The target was a CHC2 zinc finger domain-containing protein from Helicobacter pylori.

Target sequence: MIINFEGLKNIVSVVDVVEKYLDLHKCGANLKACCPFHDERSASFFISQEKNLFKCFGCGVSGDAFKFLQEFKKISFTEAIQEIASMYNYPLEYDNNEEKQEKKG

Starting nanobody, numbered sequentially along the chain: QVQLQESGGGLVQAGGSLRLSCTASGRIYSDTLMGWFRQAPGKDREFVAAIWWSDGSSDNAGSVKGRFTISRDNAKNTVYLQMNSLKPEDTAVYYCAAEDFSVYEGGEVEGYWGQGTQVTVSS

Backbone model:
């Protein structure tokens, strides 16, 4: 179990993660793009920069940067954390019960 | 909890104009994105226009750019869609929608939809 996730969550920008995959365009103080989660060419994907969240108006998929990767890459929450941590050079800390076991001689 | 009620739909001749209204029955927070979708029979729901409640920044789908204008009246809790130079292809049920980015529960941004209002453009 990853035990320092909240520290990563506090530094991650949904814009930073999404812009690696989508062409983001300004819409006032916020951003928009074509939705990657369903087959349409209209710009119905929106990001609130202040709230650090996205939502596709068309298909309803929404969330934070971790949710974006889960949906976009079809990966688990843990895998999304690991990938985003790598992007930010964030050293993950695990609750590893196996490390408490003594080595056999 | 927000409820949305559309009005202003109807029958209009090609080249004509209509103005749709969408009134919210609750507090609309500044981080809300409001907009219009439409769905013609047998077709997928299509994005038409959106407007940020906070600063009035808006965006229109390419198919309606130059003909439709979205606007808002904060005092009346209302979003408008001014539809000019209407074409038969604009015939659809028009839905008002809101995405409240200030409400993020259960891993989802809170969204609301109206019941829809029919627009029919005759040739």
């Amino acid at each position: 179990m990853i035990i320092n996730f909240e520290g990563l969550k506090n530094i991650v920008s949904v814009v930073d993660v999404v812009e690696k995959y989508l062409d983001l365009h300004k819409c006032g103080a916020n951003l928009k793009a074509c939705c990657p989660f369903h087959d349409e060419r209209s710009a119905s994907f929106f990001i609130s920069q202040e709230k650090n969240l996205f939502k596709c108006f068309g298909c309803g998929v929404s969330g934070d940067a971790f949710k974006f990767l889960q949906e976009f890459k079809k990966i688990s929450f843990t895998e999304a954390i690991q990938e985003i941590a790598s992007m930010y050079n964030y050293p993950l800390e695990y609750d590893n019960n196996e490390e408490k076991q003594e080595k056999k001689g | 909890q927000v409820q949305l009620q559309e009005s202003g739909g109807g029958l209009v001749q090609a080249g004509g104009s209509l103005r749709l209204s969408c009134t919210a029955s609750g507090r609309i927070y500044s981080d809300t994105l409001m907009g219009w979708f439409r769905q013609a029979p047998g077709k997928d729901r299509e994005f038409v226009a959106a407007i940020w409640w906070s600063d009035g920044s808006s965006d229109n789908a390419g198919s309606v750019k130059g003909r439709f204008t979205i606007s808002r009246d904060n005092a009346k809790n209302t979003v408008y869609l001014q539809m000019n130079s209407l074409k038969p292809e604009d015939t659809a049920v028009y839905y008002c929608a809101a995405e409240d980015f200030s409400v993020y529960e259960g891993g989802e941004v809170e969204g609301y939809w109206g019941q829809g209002t029919q627009v029919t453009v005759s040739s």

All structures and outcomes here are a structural model's predictions, and none was checked by experiment.

The first variant combined Met34Val in CDR1 with Gly107Tyr in CDR3, and the predicted effect on affinity was detrimental. Position 34 only grazed the target's Phe57 either way. Gly107 had made a backbone hydrogen bond to the target's Lys67, whereas tyrosine reached its Lys9 and Asp64 instead. The binder's Tyr104 also lost its contacts with the target's Gly63 and Asp64, so the added bulk may have displaced the loop.

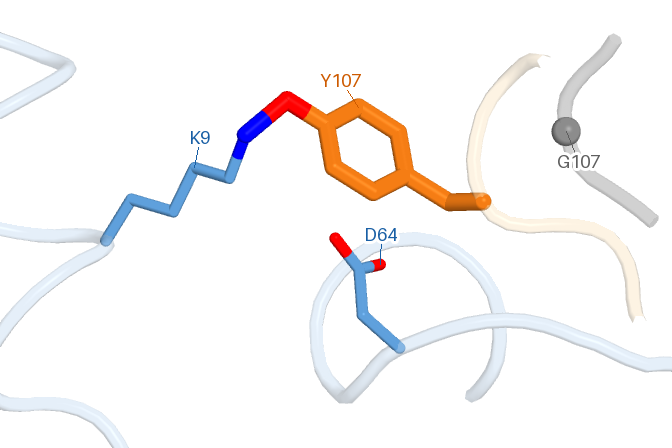
Gly107Tyr beside the target's Lys9 and Asp64, with the old side chain gray, the new one orange and target residues blue. Throughout, dashed lines are the polar contacts of just the one model drawn; the text counts only contacts that most of the models share.

Given Ala97Val and Val109Ile, both in CDR3, the binder was expected to bind no differently. Position 97 lost its contact with the target's Phe57. Ile109 stayed against the target's Leu53 and Ser62 but gave up valine's contact and backbone hydrogen bond with Lys55. The larger hydrophobic side chains brought no net gain, and the starting design remained the baseline.

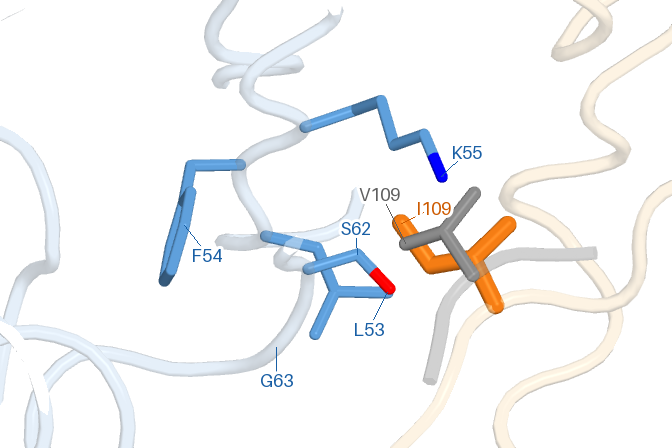
Val109Ile with the target's Leu53, Lys55 and Ser62.

Next to the baseline, a variant with Asp31Tyr in CDR1 and Ser58Leu in CDR2 was predicted to bind about equally well. Asp31 had formed a salt bridge with the target's Lys51 while sitting near the like charge of its Glu50. Tyrosine lay against both, removing attraction and repulsion together. Leu58 merely brushed the target's Cys27 and Lys32. Neither mutation was kept.

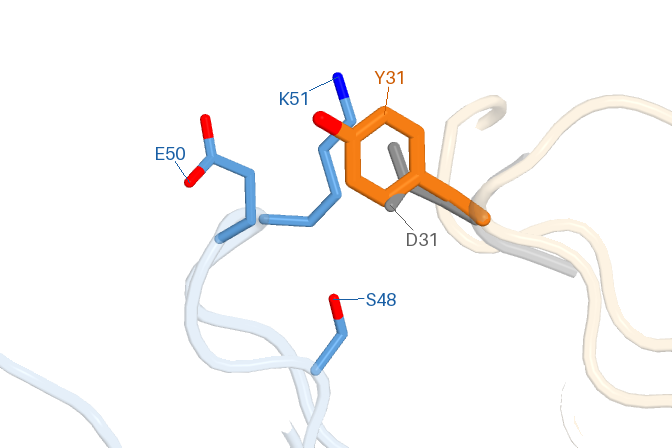
Asp31Tyr near the target's Glu50 and Lys51.

With Asp31Ser alone, predicted affinity increased. Serine still touched the target's Lys51, without the salt bridge, and put no negative charge beside its Glu50. Tyrosine had also removed that charge, though alongside another mutation, so being small as well as neutral probably mattered. This variant became the baseline.

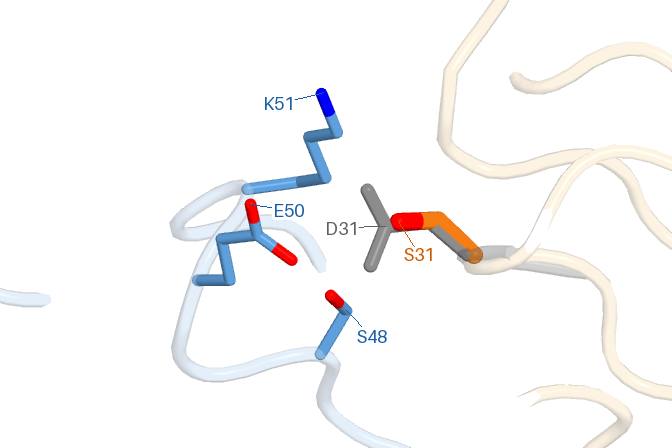
Asp31Ser with the target's Ser48, Glu50 and Lys51.

Asp59Thr in CDR2 together with Glu99Asp in CDR3 seemed to enhance affinity in the model. Threonine replaced a salt bridge to the target's Lys32 with a hydrogen bond and stayed against its Phe46, a mixed setting that suits a side chain with both a hydroxyl and a methyl. Asp99 preserved glutamate's salt bridge to the target's Lys55 and contact with Phe57. Elsewhere, the binder's Gly62 gained a backbone hydrogen bond to the target's Ser42, while its Phe47 left the target's Ala43 and Phe46. The credit could not be divided, and both mutations were carried forward.

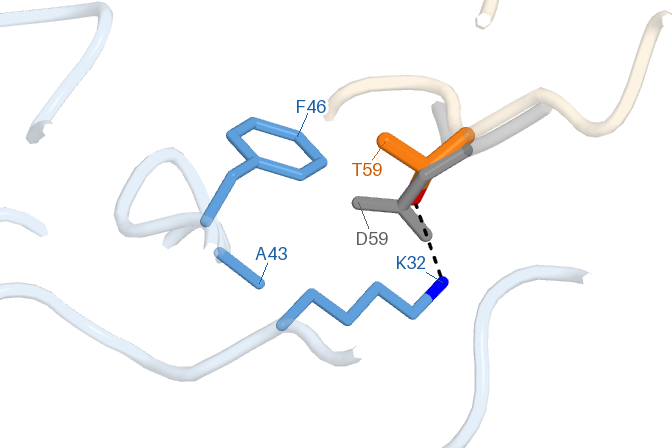
Asp59Thr among the target's Lys32, Ala43 and Phe46.

Judged against that new baseline, the variant with Thr59Phe and Asp99Glu had a far looser predicted hold. Phe59 touched the target's Lys32 and Ala43, but lost the hydrogen bond to Lys32 and the contact with Phe46. Glu99 made the same contacts as aspartate and had been present in earlier baselines, which made the bulky, nonpolar ring at 59 the likelier cause.

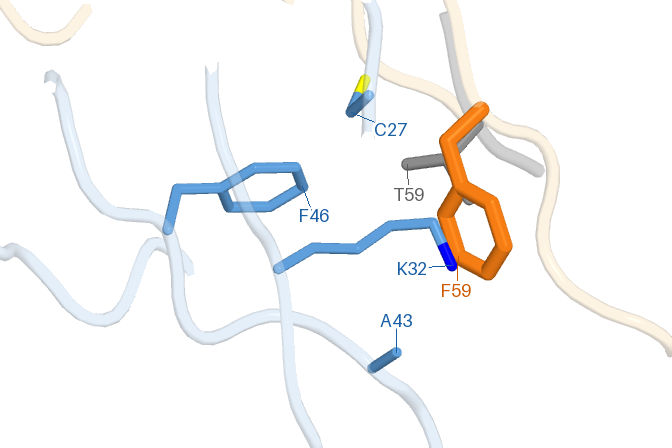
Thr59Phe with the target's Cys27, Lys32, Ala43 and Phe46.

For Ser31Lys paired with Tyr104Phe in CDR3, the computed effect on affinity was unfavorable. Ser31, which by now hydrogen-bonded to the target's Glu50, gave way to a lysine that formed a salt bridge there but also lay beside the positive Lys51. Phe104 still met the target's Leu53 and Gly63, yet had no hydroxyl for the Asp64 backbone. The binder's Gly107 and Glu108 lost hydrogen bonds too. The new salt bridge apparently could not cover these losses.

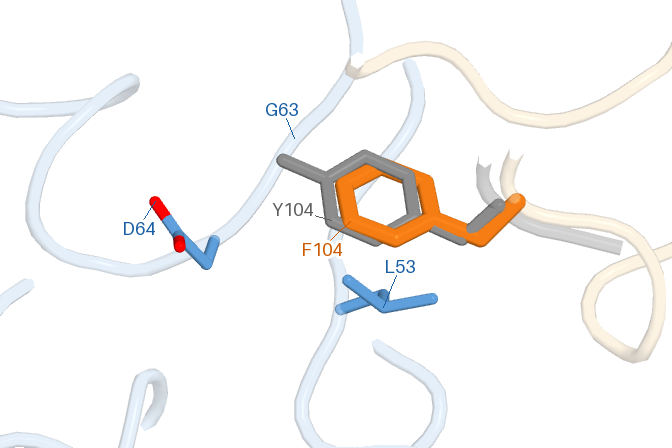
Tyr104Phe beside the target's Leu53, Gly63 and Asp64.

A binder given Ser31Leu and Gly107Pro was expected to bind much worse. Leucine, a poor match for charged neighbors, made no lasting contact where serine had met the target's Glu50 and Lys51. Proline, which restricts the backbone and lacks an amide hydrogen, lost the bond to the target's Lys67. The binder's Tyr104 also came away from the target's Leu53 and Gly63. Either mutation could have been responsible.

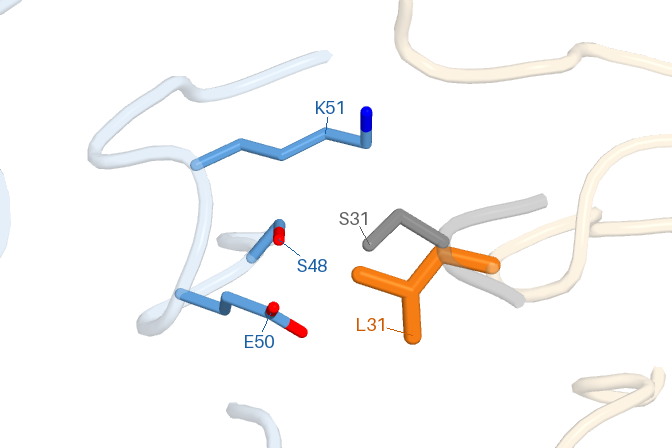
Ser31Leu near the target's Ser48, Glu50 and Lys51.

Compared with the baseline, the Ser102Gln variant was predicted to bind worse. Both side chains at this CDR3 position only skimmed the target's Lys51, so direct contacts did not explain it. The effect may have been indirect: the binder's Val103 took over from Tyr104 against the target's Leu53, and the binder's Ser31 and Gly62 lost their hydrogen bonds.

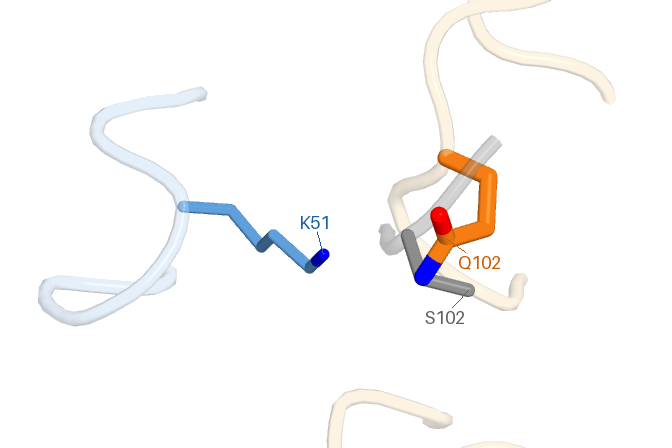
Ser102Gln next to the target's Lys51.

With Ala98Ser and Val109Asn in CDR3, modelled affinity decreased. Position 98 lost only a faint contact with the target's Phe57. Val109 had rested against the target's Leu53, Lys55 and Ser62, with backbone hydrogen bonds to the latter two, while asparagine offered just a hydrogen bond to Lys55. Valine favors an extended backbone and suits a leucine neighbor, so its removal plausibly weakened the pairing with these target strands.

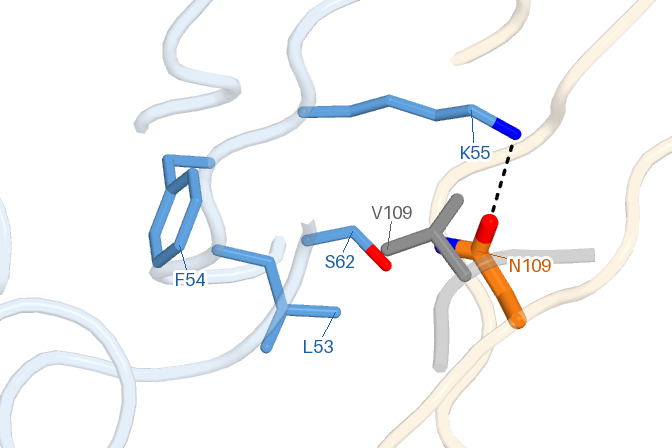
Val109Asn with the target's Leu53, Lys55 and Ser62.

Asp99Gly seemed to leave predicted affinity intact. Glycine gave up the salt bridge to the target's Lys55 and hardly reached that residue or Phe57. The charge pair therefore appeared to contribute little overall, perhaps because pairing charges costs them favorable contact with water. The baseline kept Asp99.

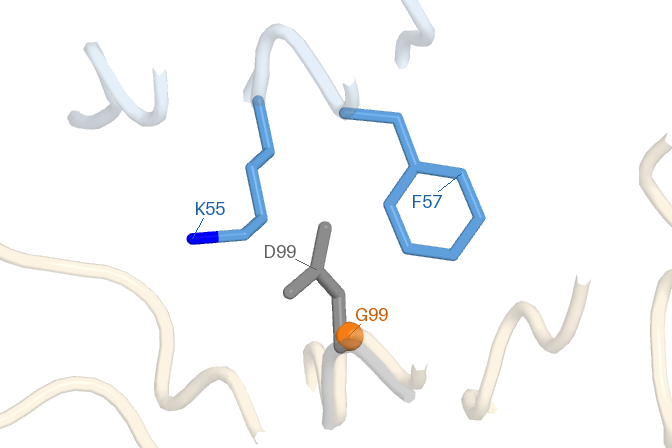
Asp99Gly beside the target's Lys55 and Phe57.

Against the baseline, the variant with Phe101His and Gly107His in CDR3 had a far weaker predicted grip. The model could not place it reliably on the target, so there were no new contacts to interpret. Phe101 had nestled among the target's Ser48, Lys51, Leu53, Phe54 and Lys55. A smaller, more polar ring may have filled that site poorly, but the loss of Gly107 could also have been to blame.

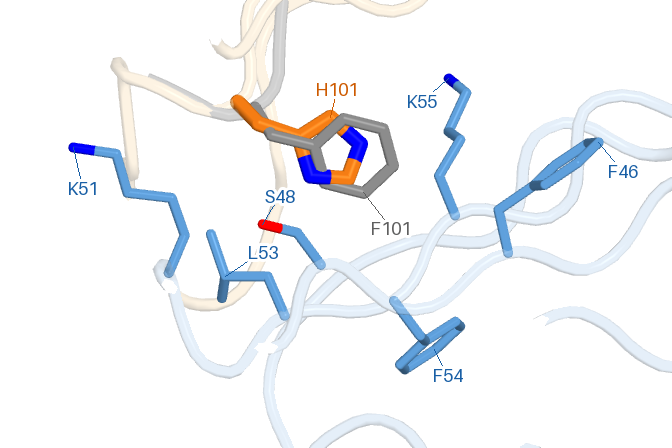
Phe101His with the target's Ser48, Lys51, Leu53, Phe54 and Lys55.

The predicted effect of Ser57Pro in CDR2 with Tyr104Trp was strongly detrimental. Proline stayed near the target's Cys27 and Gly28 but lost serine's hydrogen bond to the Gly28 backbone. Tryptophan covered the target's Leu53, Gly63 and Asp64 without tyrosine's bond to the Asp64 backbone. The binder's Trp52 also slipped off the target's Ile47 and Ser48. A stiffer loop, an oversized ring or both may have disturbed the fit.

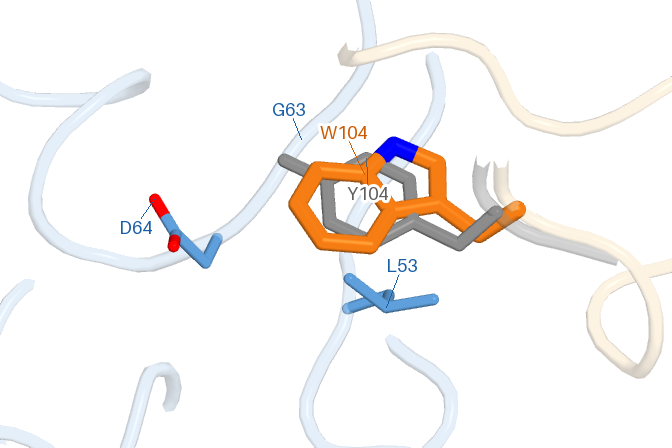
Tyr104Trp against the target's Leu53, Gly63 and Asp64.

With Ser102Val and Val109Ile, the binder was expected to bind worse. Val102 had no stable contact with the target. Ile109 touched the target's Leu53 and Ser62, but lacked valine's backbone bonds to Lys55 and Ser62. As with Ser102Gln, the binder's Val103 replaced Tyr104 against the target's Leu53. That echo, and the earlier neutral variant containing Ile109, suggested that position 102 helped shape the loop.

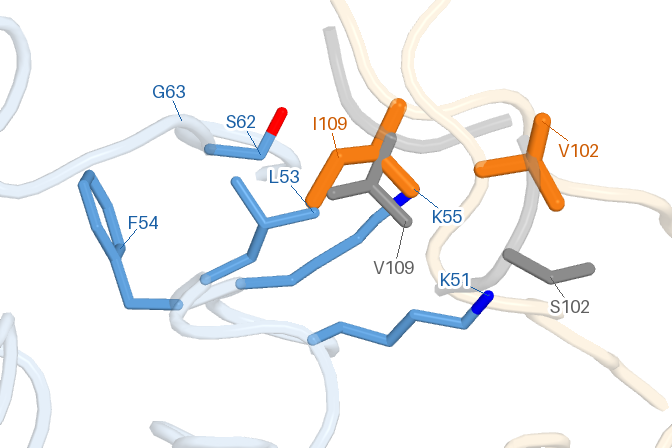
Val109Ile and Ser102Val with the target's Lys51, Leu53, Lys55 and Ser62.

Next to the baseline, the CDR1 variant Leu33Ile was computed to bind about as well. Isoleucine lay against the target's Phe46 and Phe57 just as leucine had, so these rings appeared to accept either hydrophobic shape. Leu33 was retained.

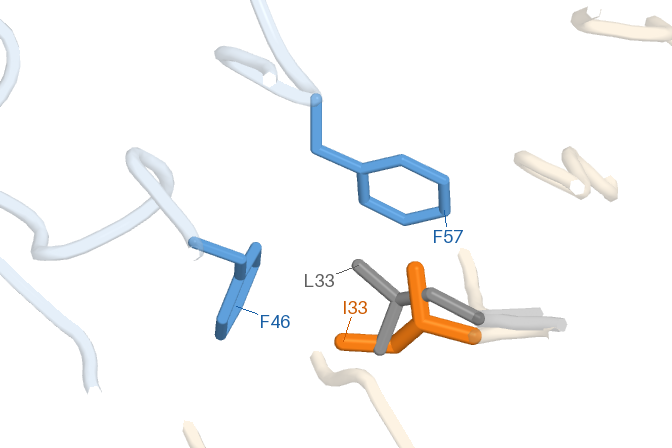
Leu33Ile against the target's Phe46 and Phe57.

With Ser57Gly and Phe101Tyr, predicted affinity rose. Tyrosine kept the contacts of phenylalanine and added hydrogen bonds to the backbone of the target's Phe46 and Lys55. Glycine surrendered serine's bond to the target's Gly28, while the binder's Trp52 gained contact with the target's Cys27. A hydroxyl satisfying backbone groups from an already well-seated ring was an appealing explanation, although neither mutation was tested alone. Both entered the baseline.

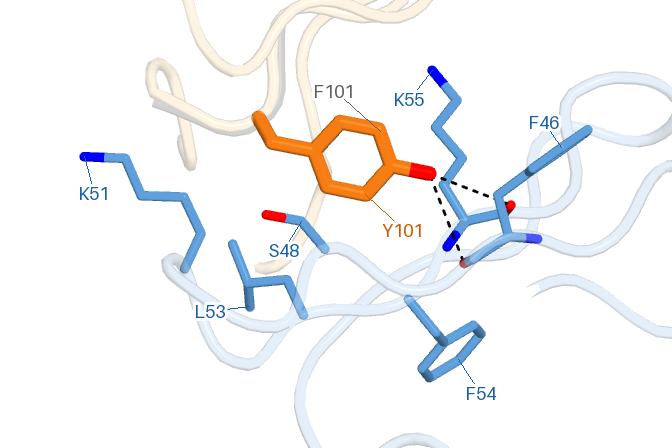
Phe101Tyr among the target's Phe46, Ser48, Lys51, Leu53, Phe54 and Lys55.

Trp52Val with Gly57Gln, both in CDR2, seemed to diminish modelled affinity sharply. Tryptophan had spanned the target's Cys27, Asn30, Phe46, Ile47 and Ser48, of which valine reached only Cys27 and Phe46. Gln57 leaned on the target's Cys27, and the binder's Ser31 lost both its partners. Removing the broad ring probably did much of the damage, though glutamine may have contributed.

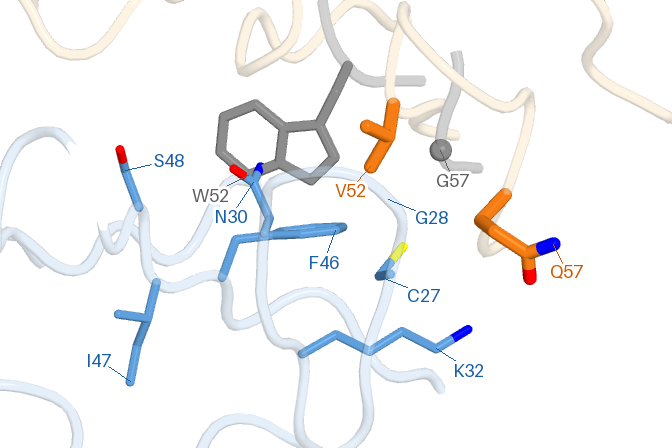
Trp52Val and Gly57Gln with the target's Cys27, Asn30, Phe46, Ile47 and Ser48.

Judged against the baseline, the CDR2 variant Asp55Glu had a predicted hold neither firmer nor looser. Glutamate kept the contact with the target's Gly28 and the hydrogen bond to its Ala29 backbone, and lay closer against Ala29. The binder's Trp52 gained a bond to the target's Cys27 backbone. This target loop seemed to accommodate either length of acid, and Asp55 stayed.

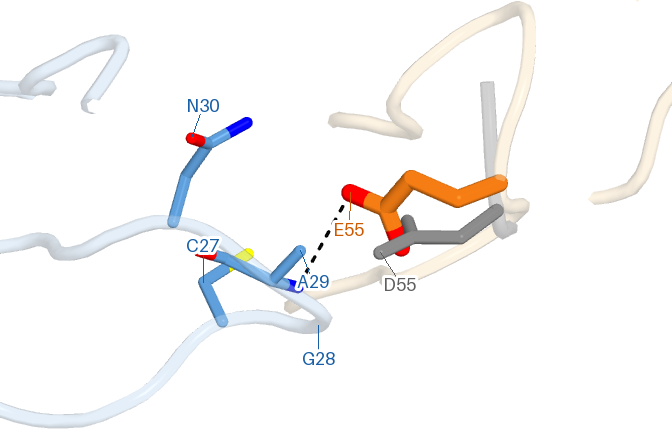
Asp55Glu beside the target's Gly28 and Ala29.

The best design overall carried Asp31Ser, Ser57Gly, Asp59Thr, Glu99Asp and Phe101Tyr. It was predicted to bind far better than the start, with a confidently modelled interface.

Final sequence: QVQLQESGGGLVQAGGSLRLSCTASGRIYSSTLMGWFRQAPGKDREFVAAIWWSDGGSTNAGSVKGRFTISRDNAKNTVYLQMNSLKPEDTAVYYCAADDYSVYEGGEVEGYWGQGTQVTVSS

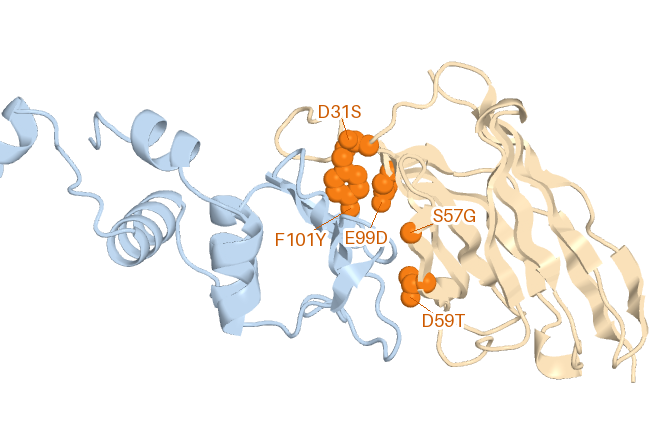
The final complex, with the target pale blue, the binder pale orange and side chains that differ from the start as orange spheres.

Taken together, the predictions favored hydrophobic cover for the target's Phe46 and Phe57, supplied by the binder's Leu33 (or isoleucine), Phe37, Phe47 and Ala50, with a broad tryptophan at 52 extending toward the target's Cys27 and Ser48. In CDR3 they favored tyrosines at 101 and 104, whose rings met the target's Leu53 and whose hydroxyls could bond to its backbone. Val109 paired with the target's Lys55 and Ser62, while Gly107 and Glu108 engaged its Lys67.

Near the target's charges, the model preferred small, neutral, polar side chains on the binder: serine at 31 beside Glu50 and Lys51, and threonine at 59 beside Lys32. Salt bridges were a poor guide, since those at binder positions 31, 59 and 99 could each be given up without a predicted loss.

The predictions argued against replacing the binder's Gly107 or Tyr104, enlarging Ser102, shrinking Trp52, or placing phenylalanine at 59, histidine at 101, asparagine at 109, or proline or glutamine at 57. Apart from Ser102Gln, those warnings came from paired mutations, so they were less certain for any one position.